Researcher: The target is a stress-response A/B barrel domain-containing protein from Rhodobacterales.

Target sequence: MLRHIVLISFKAEATAAQRDAWRVAVTDMCETSSEVLSFTLGDNIGRGPNHQDSALVADFRDVAAFRRYIASAAHLEYVENHARHVVETIAAIQHEH

Starting nanobody, numbered sequentially: EVQLVESGGGLVQPGGSLTLSCAASGSIDDDYVMAWYRQAPGKKRELVAGIIGVTNTHYMDSVKGRFTISRDNAKNSVYLQMNSLRAEDTAVYYCAAREIFEGSFDYYWGQGTLVTVSS

This is the structural model for those sequences.
């Protein structure tokens, strides 16, 4: 099983409404995708200087399932309509568990 | 770093065809999303078609069945075959690339190639 972990920071100009829409879009995409076995999405509550704004943890069967998810129409639409306007940076890791 | 150069734009009659080409500098591989965007005068830049790897394609609804995106890794190039062109397809077309594992959702952009569909 593949665990995909994403830390994101928001663009300074992203409004609260845009950030909320981003959370809804990520949640809807993960809930409706047949490739996502389980996920959590949460906002940072820490105060460290290196803490990012939000985190997604999503589980996939394998790397092939993850690549189908990334290449899906839903994911491309999510990027076009939300992520590329709201997300400043991503840090990601994948591991087996 | 990726640099992108579009070619193949021009003037074409309604119902005609064009092939746009995008040559990439630097190595592009299966971990890149390659895309064509277009921007008509007075409108926002919009996604036309995208491809990841060589088989996973996506199209905006208004171009489905008329446009085909393809990729040639040996030539480090991406193509947009545009058939049954209409006046509303008139725009500057941009090639774009994004590595799916990069630290942002930002694209590299080409400078654009103009497509004019007019009788």
């Amino acid at each position: 099983m593949l665990r995909h972990i994403v830390l994101i920071s928001f663009k300074a100009e992203a409004t609260a409404a845009q950030r909320d829409a981003w959370r809804v879009a990520v949640t809807d995409m993960c809930e409706t995708s047949s490739e996502v076995l389980s996920f959590t999405l949460g906002d940072n509550i820490g105060r460290g200087p290196n803490h990012q704004d939000s985190a997604l943890v999503a589980d996939f069967r394998d790397v092939a399932a993850f690549r189908r998810y990334i290449a899906s129409a839903a994911h491309l639409e999510y990027v076009e309509n939300h992520a590329r306007h709201v997300v400043e940076t991503i840090a990601a890791i994948q591991h087996e568990h | 770093e990726v640099q992108l150069v579009e070619s193949g734009g021009g003037l074409v009659q309604p119902g005609g065809s064009l092939t746009l080409s995008c040559a990439a500098s630097g190595s592009i591989d299966d971990d890149y999303v390659m895309a064509w965007y277009r921007q008509a005068p007075g409108k926002k830049r919009e996604l036309v078609a995208g491809i990841i790897g060589v088989t996973n394609t996506h199209y905006m609804d208004s171009v489905k069945g008329r446009f085909t995106i393809s990729r040639d890794n040996a030539k480090n190039s991406v193509y947009l075959q545009m058939n049954s062109l209409r006046a509303e397809d008139t725009a500057v077309y941009y090639c774009a690339a994004r590595e799916i594992f990069e630290g942002s959702f930002d694209y590299y952009w080409g400078q654009g190639t103009l497509v004019t569909v007019s009788s």

Modeller: All structures and outcomes here are computed predictions, with no experimental confirmation.

Researcher: What happens with N to I at position 56, H to A at 58 and G to T at 103 in the binder?

Modeller: In CDR2, N56 rests on target A71, while H58 contacts target A73, L76 and E77, hydrogen bonding to the last. In CDR3, G103 shares a backbone hydrogen bond with target I90. Predicted binding is essentially unchanged, so the starting design remains the current lead. I56 adds target R67 and R68, A58 contacts target S72 and A73, and T103 keeps the backbone bond. Lost hydrogen bonds to target E77 and E80 may offset the gains.

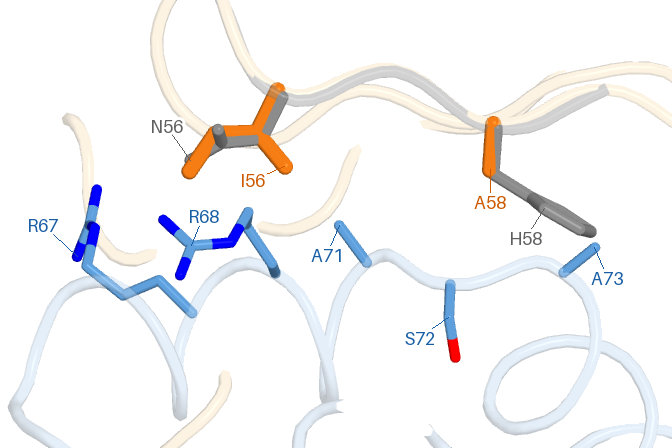
N to I at 56 and H to A at 58, old side chains gray and new orange, with target R67, R68 and A71 to A73 in blue. Throughout, dashed lines are the polar contacts of just the one model drawn; the text goes by what most predictions agree on, which may be fewer bonds.

Researcher: And G to Y at position 103 alone?

Modeller: G103 pairs with the backbone of target I90. This variant ranks about the same. Y103 lies against target H4, I90 and A92 but loses the backbone bond, plausibly an even trade.

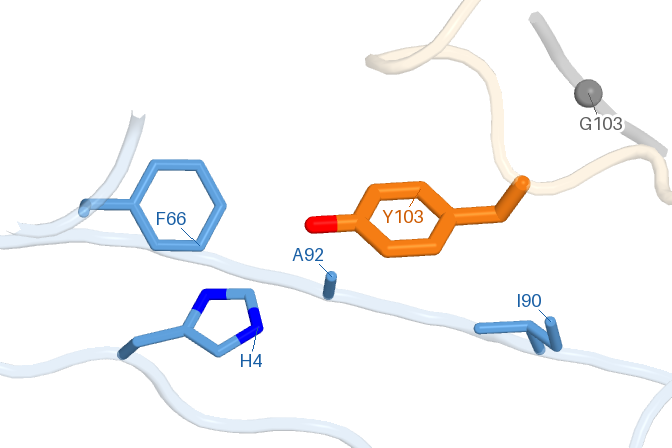
G to Y at 103, with target H4, F66, I90 and A92.

Researcher: What about I to L at position 100 with S to V at 104?

Modeller: I100 sits on target I70, and S104 grazes target E88 and I90. Predicted binding holds level. L100 adds target A71 and V104 finds no lasting partner, while binder F101 and F105 lose target F66 and I90 respectively. The loop seems merely to redistribute its contacts.

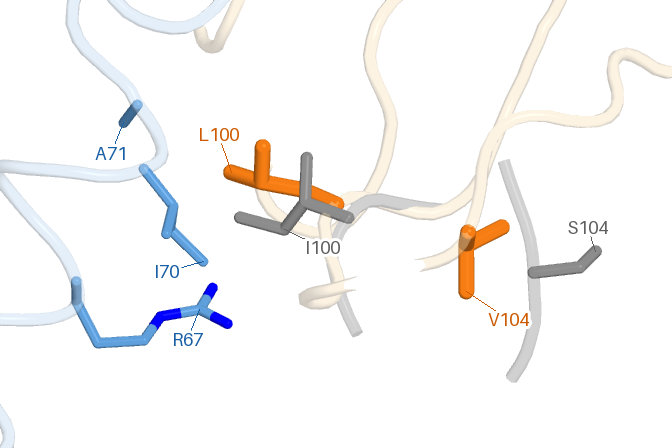
I to L at 100 and S to V at 104, with target R67, I70 and A71.

Researcher: How do D to E at position 31 and S to L at 104 fare?

Modeller: D31 in CDR1 forms a salt bridge with target R67, and S104 skims the target strand. The pair is predicted to impair binding. E31 keeps the bridge, L104 makes only glancing contact, and framework L47 leaves target E80. These small shifts do not clearly explain the drop.

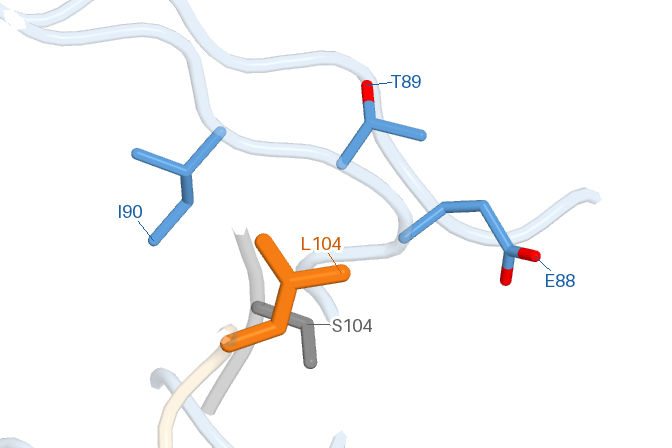
S to L at 104, beside target E88, T89 and I90.

Researcher: And R to I at position 98 with S to N at 104?

Modeller: R98 brushes target V79, as S104 does target E88 and I90. The variant ranks worse, with no reliable placement on the target. Either original residue might support the shape of CDR3, but their effects cannot be separated.

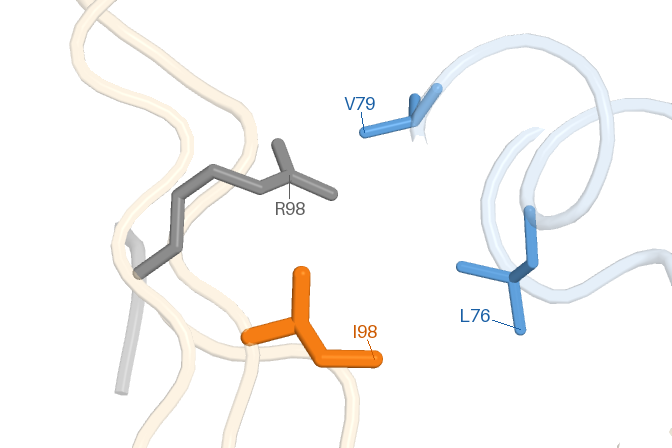
R to I at 98, near target L76 and V79.

Researcher: What comes of I to L at position 52 and G to P at 103?

Modeller: I52 touches target A71, and G103 bonds to target I90. Predicted binding is improved, making this the current lead. L52 spreads across R67, I70 and A71 on the target helix, P103 retains the backbone bond, and binder Y107 gains target V79. Leucine may fit the helix better and proline may stiffen the loop, though neither is tested alone.

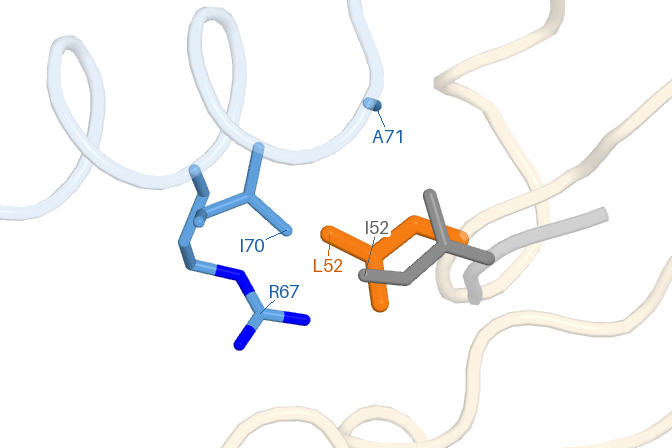
I to L at 52, with target R67, I70 and A71.

Researcher: From there, what about L to E at position 52 and H to F at 58?

Modeller: L52 covers target R67, I70 and A71, and H58 meets target A73 and L76. Predicted binding is sharply reduced, and no dependable arrangement emerges. A charge against nonpolar target I70 and A71 could be costly, as could the larger ring at 58.

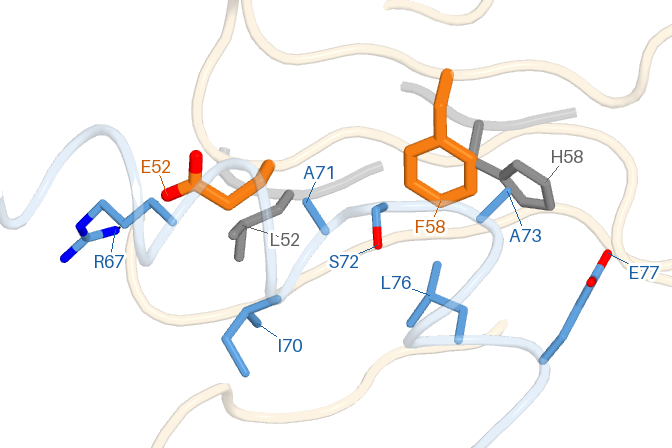
L to E at 52 and H to F at 58, with target R67, I70, A71, A73 and L76.

Researcher: And N to L at position 56 with F to Y at 105?

Modeller: N56 touches target A71, while F105 nestles among target V79, A83, R84, V87 and I90. The ranking hardly moves, and neither replacement is kept. L56 adds target R67 and R68. Y105 keeps the same neighbours, suggesting room for its hydroxyl.

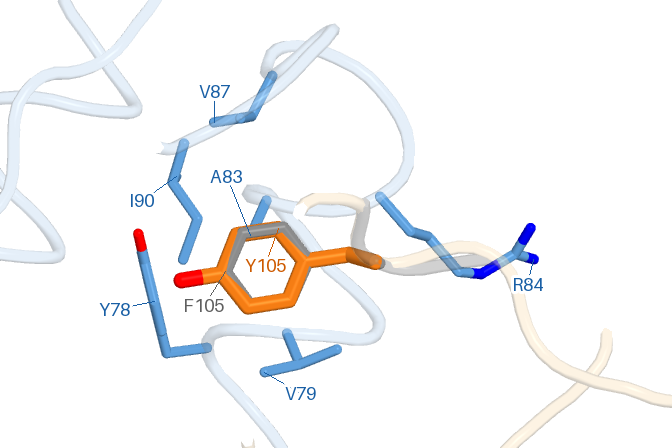
F to Y at 105, among target V79, A83, R84, V87 and I90.

Researcher: What do L to Q at position 52 and H to Y at 58 do?

Modeller: L52 spans target R67, I70 and A71, with H58 on target A73 and L76. This ranks far worse. Q52 retains only target A71, Y58 shifts to target L76 and E77, and binder Y37 and Y107 lose packing too. Reduced nonpolar coverage at 52, extra bulk at 58, or both may be responsible.

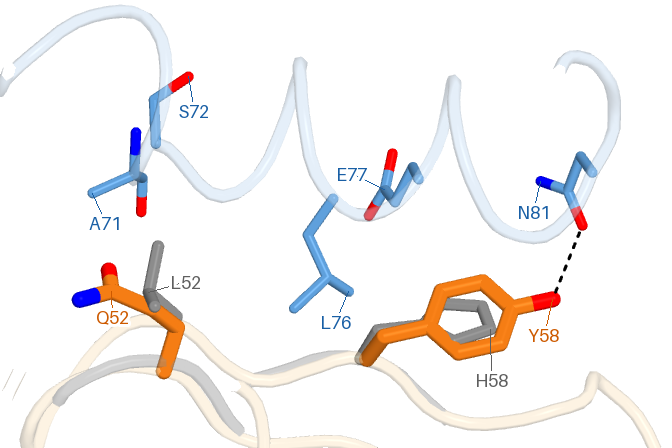
L to Q at 52 and H to Y at 58, with target A71, L76 and E77.

Researcher: How about D to W at position 31, F to V at 101 and P to F at 103?

Modeller: D31 pairs with target R67, F101 leans on target F66, and P103 bonds to target I90. Together the replacements are predicted to impair binding severely, leaving the binder's position uncertain. Removing a salt bridge, an aromatic contact and a loop constraint at once may be too much.

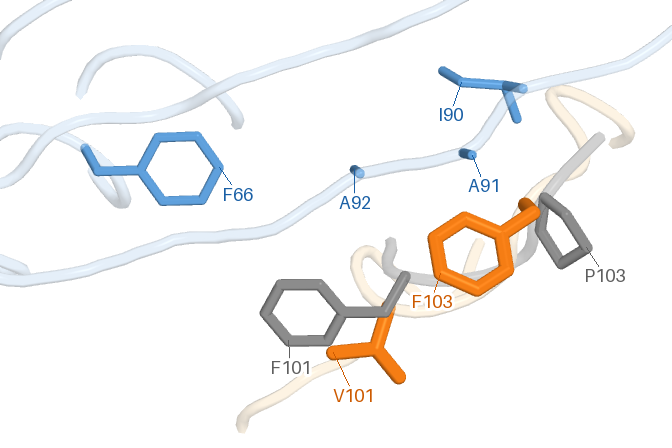
F to V at 101 and P to F at 103, near target F66 and I90 to A92.

Researcher: And D to Y at position 31, I to D at 100 and F to Y at 105?

Modeller: D31 bridges to target R67, I100 covers target I70, and F105 occupies the patch around target V87. Predicted binding falls steeply, with no trustworthy pose. Since Y105 is tolerated in another variant, the likelier causes are the missing acid at 31 and the new charge beside target I70.

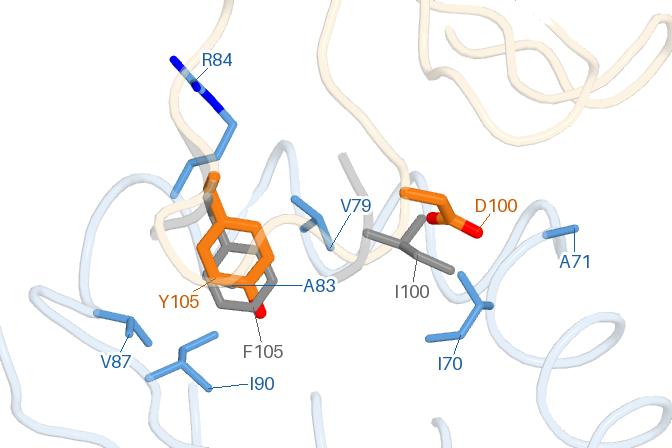
I to D at 100 and F to Y at 105, with target I70, V79, V87 and I90.

Researcher: What does H to V at position 58 do alone?

Modeller: H58 lies against target A73 and L76. The variant ranks better and becomes the current lead. V58 settles on target S72 and A73, where a compact nonpolar side chain probably fits more easily than a ring.

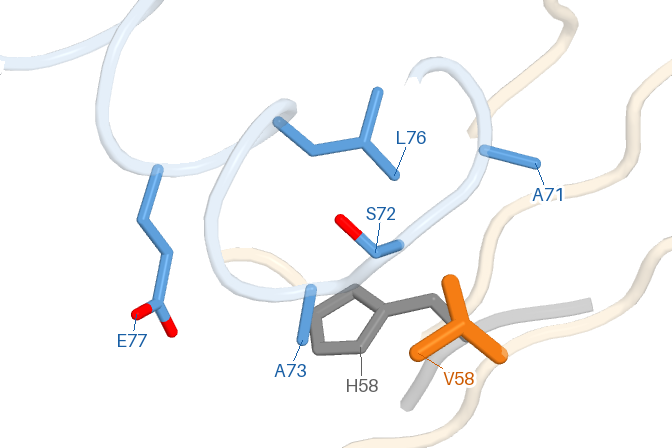
H to V at 58, with target S72, A73 and L76.

Researcher: What about D to N at position 30, N to I at 56 and S to T at 104?

Modeller: D30 has a backbone hydrogen bond with target R67, N56 now only skims target R67, R68 and A71, and S104 grazes target E88. Predicted binding is improved, and all three carry forward. N30 keeps the bond, I56 presses on target R67 and A71, and T104 stays peripheral. The added packing may help, but earlier variants with I56 or L56 rank level, so the credit is uncertain.

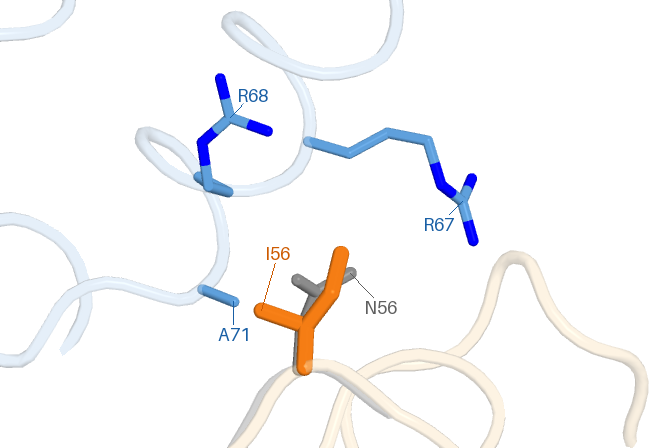
N to I at 56, beside target R67, R68 and A71.

Researcher: And F to Y at position 105 by itself?

Modeller: F105 contacts target V79, A83, R84, V87 and I90. Predicted binding is about unchanged, so phenylalanine stays. Y105 meets the same residues, implying that the shared ring does the work.

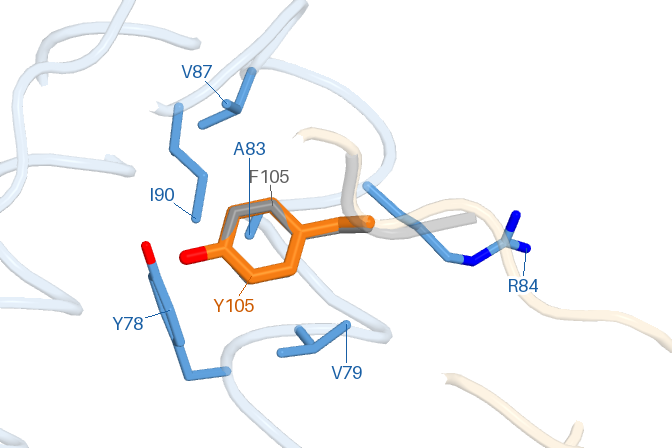
F to Y at 105, with target V79, A83, R84, V87 and I90.

Researcher: What if F to Y at position 105 comes with Y to P at 107?

Modeller: F105 fills that same patch, and Y107 rests on target V79. The variant ranks alongside the current lead and is not adopted. Y105 preserves its contacts, while P107 only brushes target R84. Binder V33 gains target L76 and binder I56 loses target A71. The ring at 107 appears dispensable here.

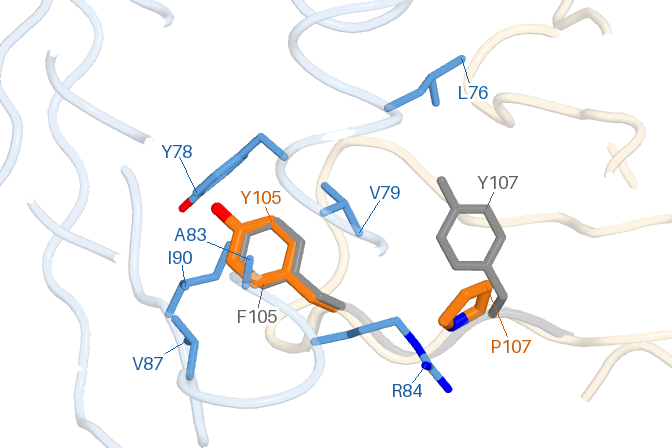
F to Y at 105 and Y to P at 107, with target L76, V79 and R84.

Researcher: And V to W at position 58 with F to Y at 105?

Modeller: V58 touches target A73, and F105 has its usual patch around target V87. Predicted binding is greatly reduced. Yet W58 contacts target A73 and L76 and hydrogen bonds to the backbone of target A71, while Y105 keeps its partners. Because Y105 alone is neutral, tryptophan is the likely cause, perhaps through bulk, though the contacts do not explain it.

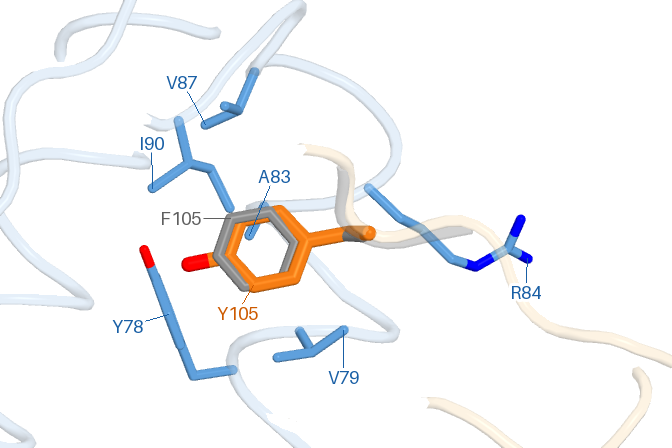
F to Y at 105, near target Y78, V79, A83 and V87.

Researcher: How do F to Y at position 101 and E to S at 102 fare?

Modeller: F101 lies on target F66, and E102 lightly touches target I90. The pair is predicted to improve binding and joins the current lead. Y101 and S102 keep those same contacts, so neither the reason nor the responsible replacement is evident.

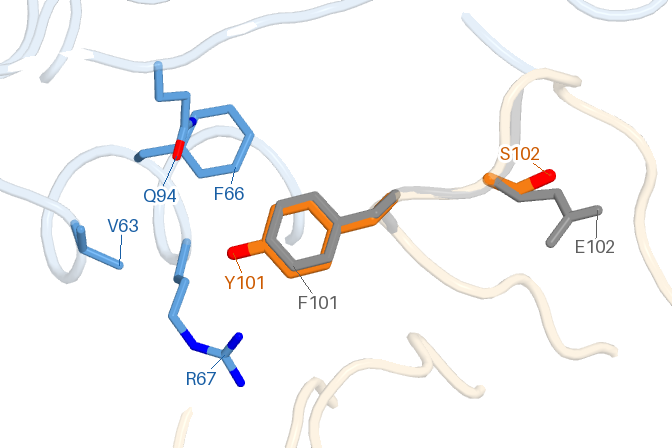
F to Y at 101 and E to S at 102, with target V63, F66, R67 and Q94.

Researcher: What about M to V at position 34 and Y to F at 107?

Modeller: M34 has no stable target partner, and Y107 sits on target V79. This ranks better, and both are kept. V34 also lacks a partner, F107 stays on target V79, binder I100 gains target R67, and binder F105 loses target R84. A less polar ring may suit valine, or V34 may adjust the loops from within.

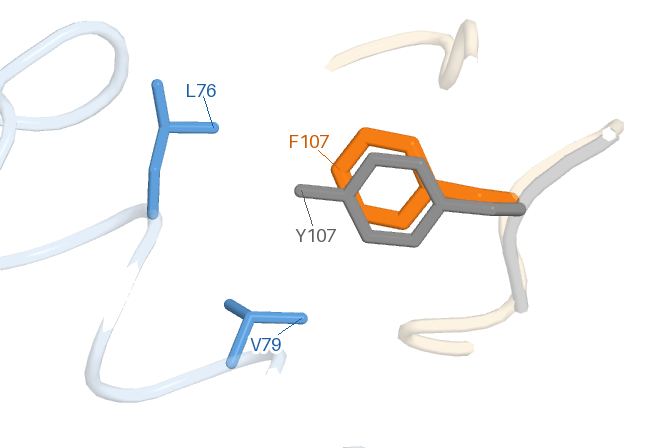
Y to F at 107, beside target L76 and V79.

Researcher: And F to W at position 105?

Modeller: F105 sits among target V79, A83, V87 and I90. The variant ranks far worse. W105 keeps these and adds target H75 and R84, so more contact need not mean a better fit. The site probably accommodates the single ring of phenylalanine or tyrosine more easily than a fused pair.

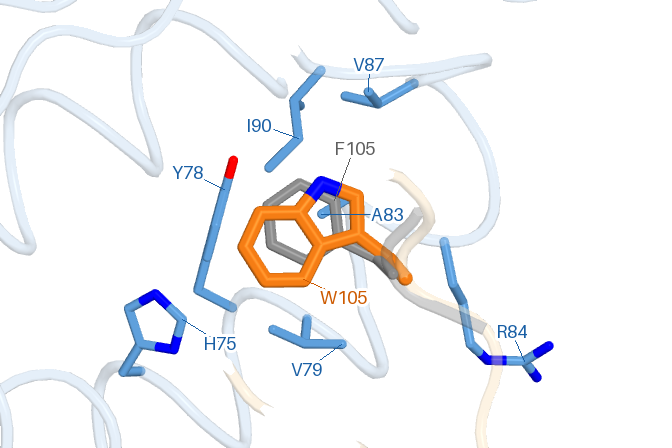
F to W at 105, with target H75, V79, A83, R84, V87 and I90.

Researcher: Which design is best overall?

Modeller: The current lead, carrying N30, V34, L52, I56, V58, Y101, S102, P103, T104 and F107, ranks far better than the start and has a confidently predicted interface.

Its sequence: EVQLVESGGGLVQPGGSLTLSCAASGSIDNDYVVAWYRQAPGKKRELVAGILGVTITVYMDSVKGRFTISRDNAKNSVYLQMNSLRAEDTAVYYCAAREIYSPTFDFYWGQGTLVTVSS

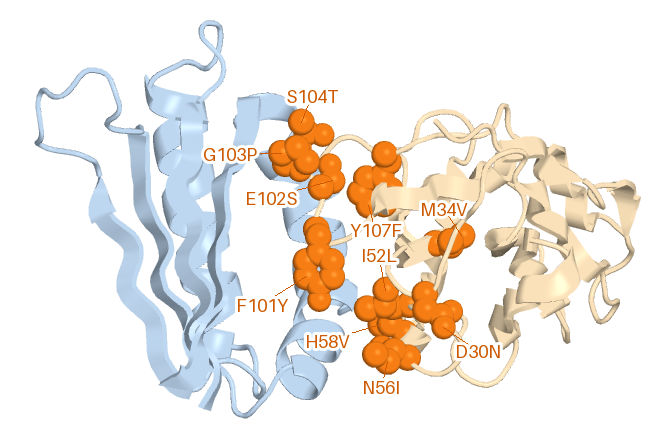
The final complex, target pale blue and binder pale orange, with side chains that differ from the start as orange spheres.

Researcher: What does this target want from a binder?

Modeller: The predictions favor moderately sized nonpolar side chains along the target's helices: binder L52, I56 and I100 over target R67 to A71, and compact V58 on target A73. Single aromatic rings suit binder position 101, against target F66, and position 105, among target V79, A83, V87 and I90. The ring at 107 seems less essential.

Polar links accompany that packing. Binder N30 and D31 engage target R67, framework R45 forms a salt bridge with target E80, and P103 pairs with the backbone of target I90.

The predictions disfavor tryptophan at 105 and large aromatics at 58. With less certainty, since these replacements come in combinations, they also favor keeping D31 and R98 and avoiding polar or charged side chains at 52 and 100.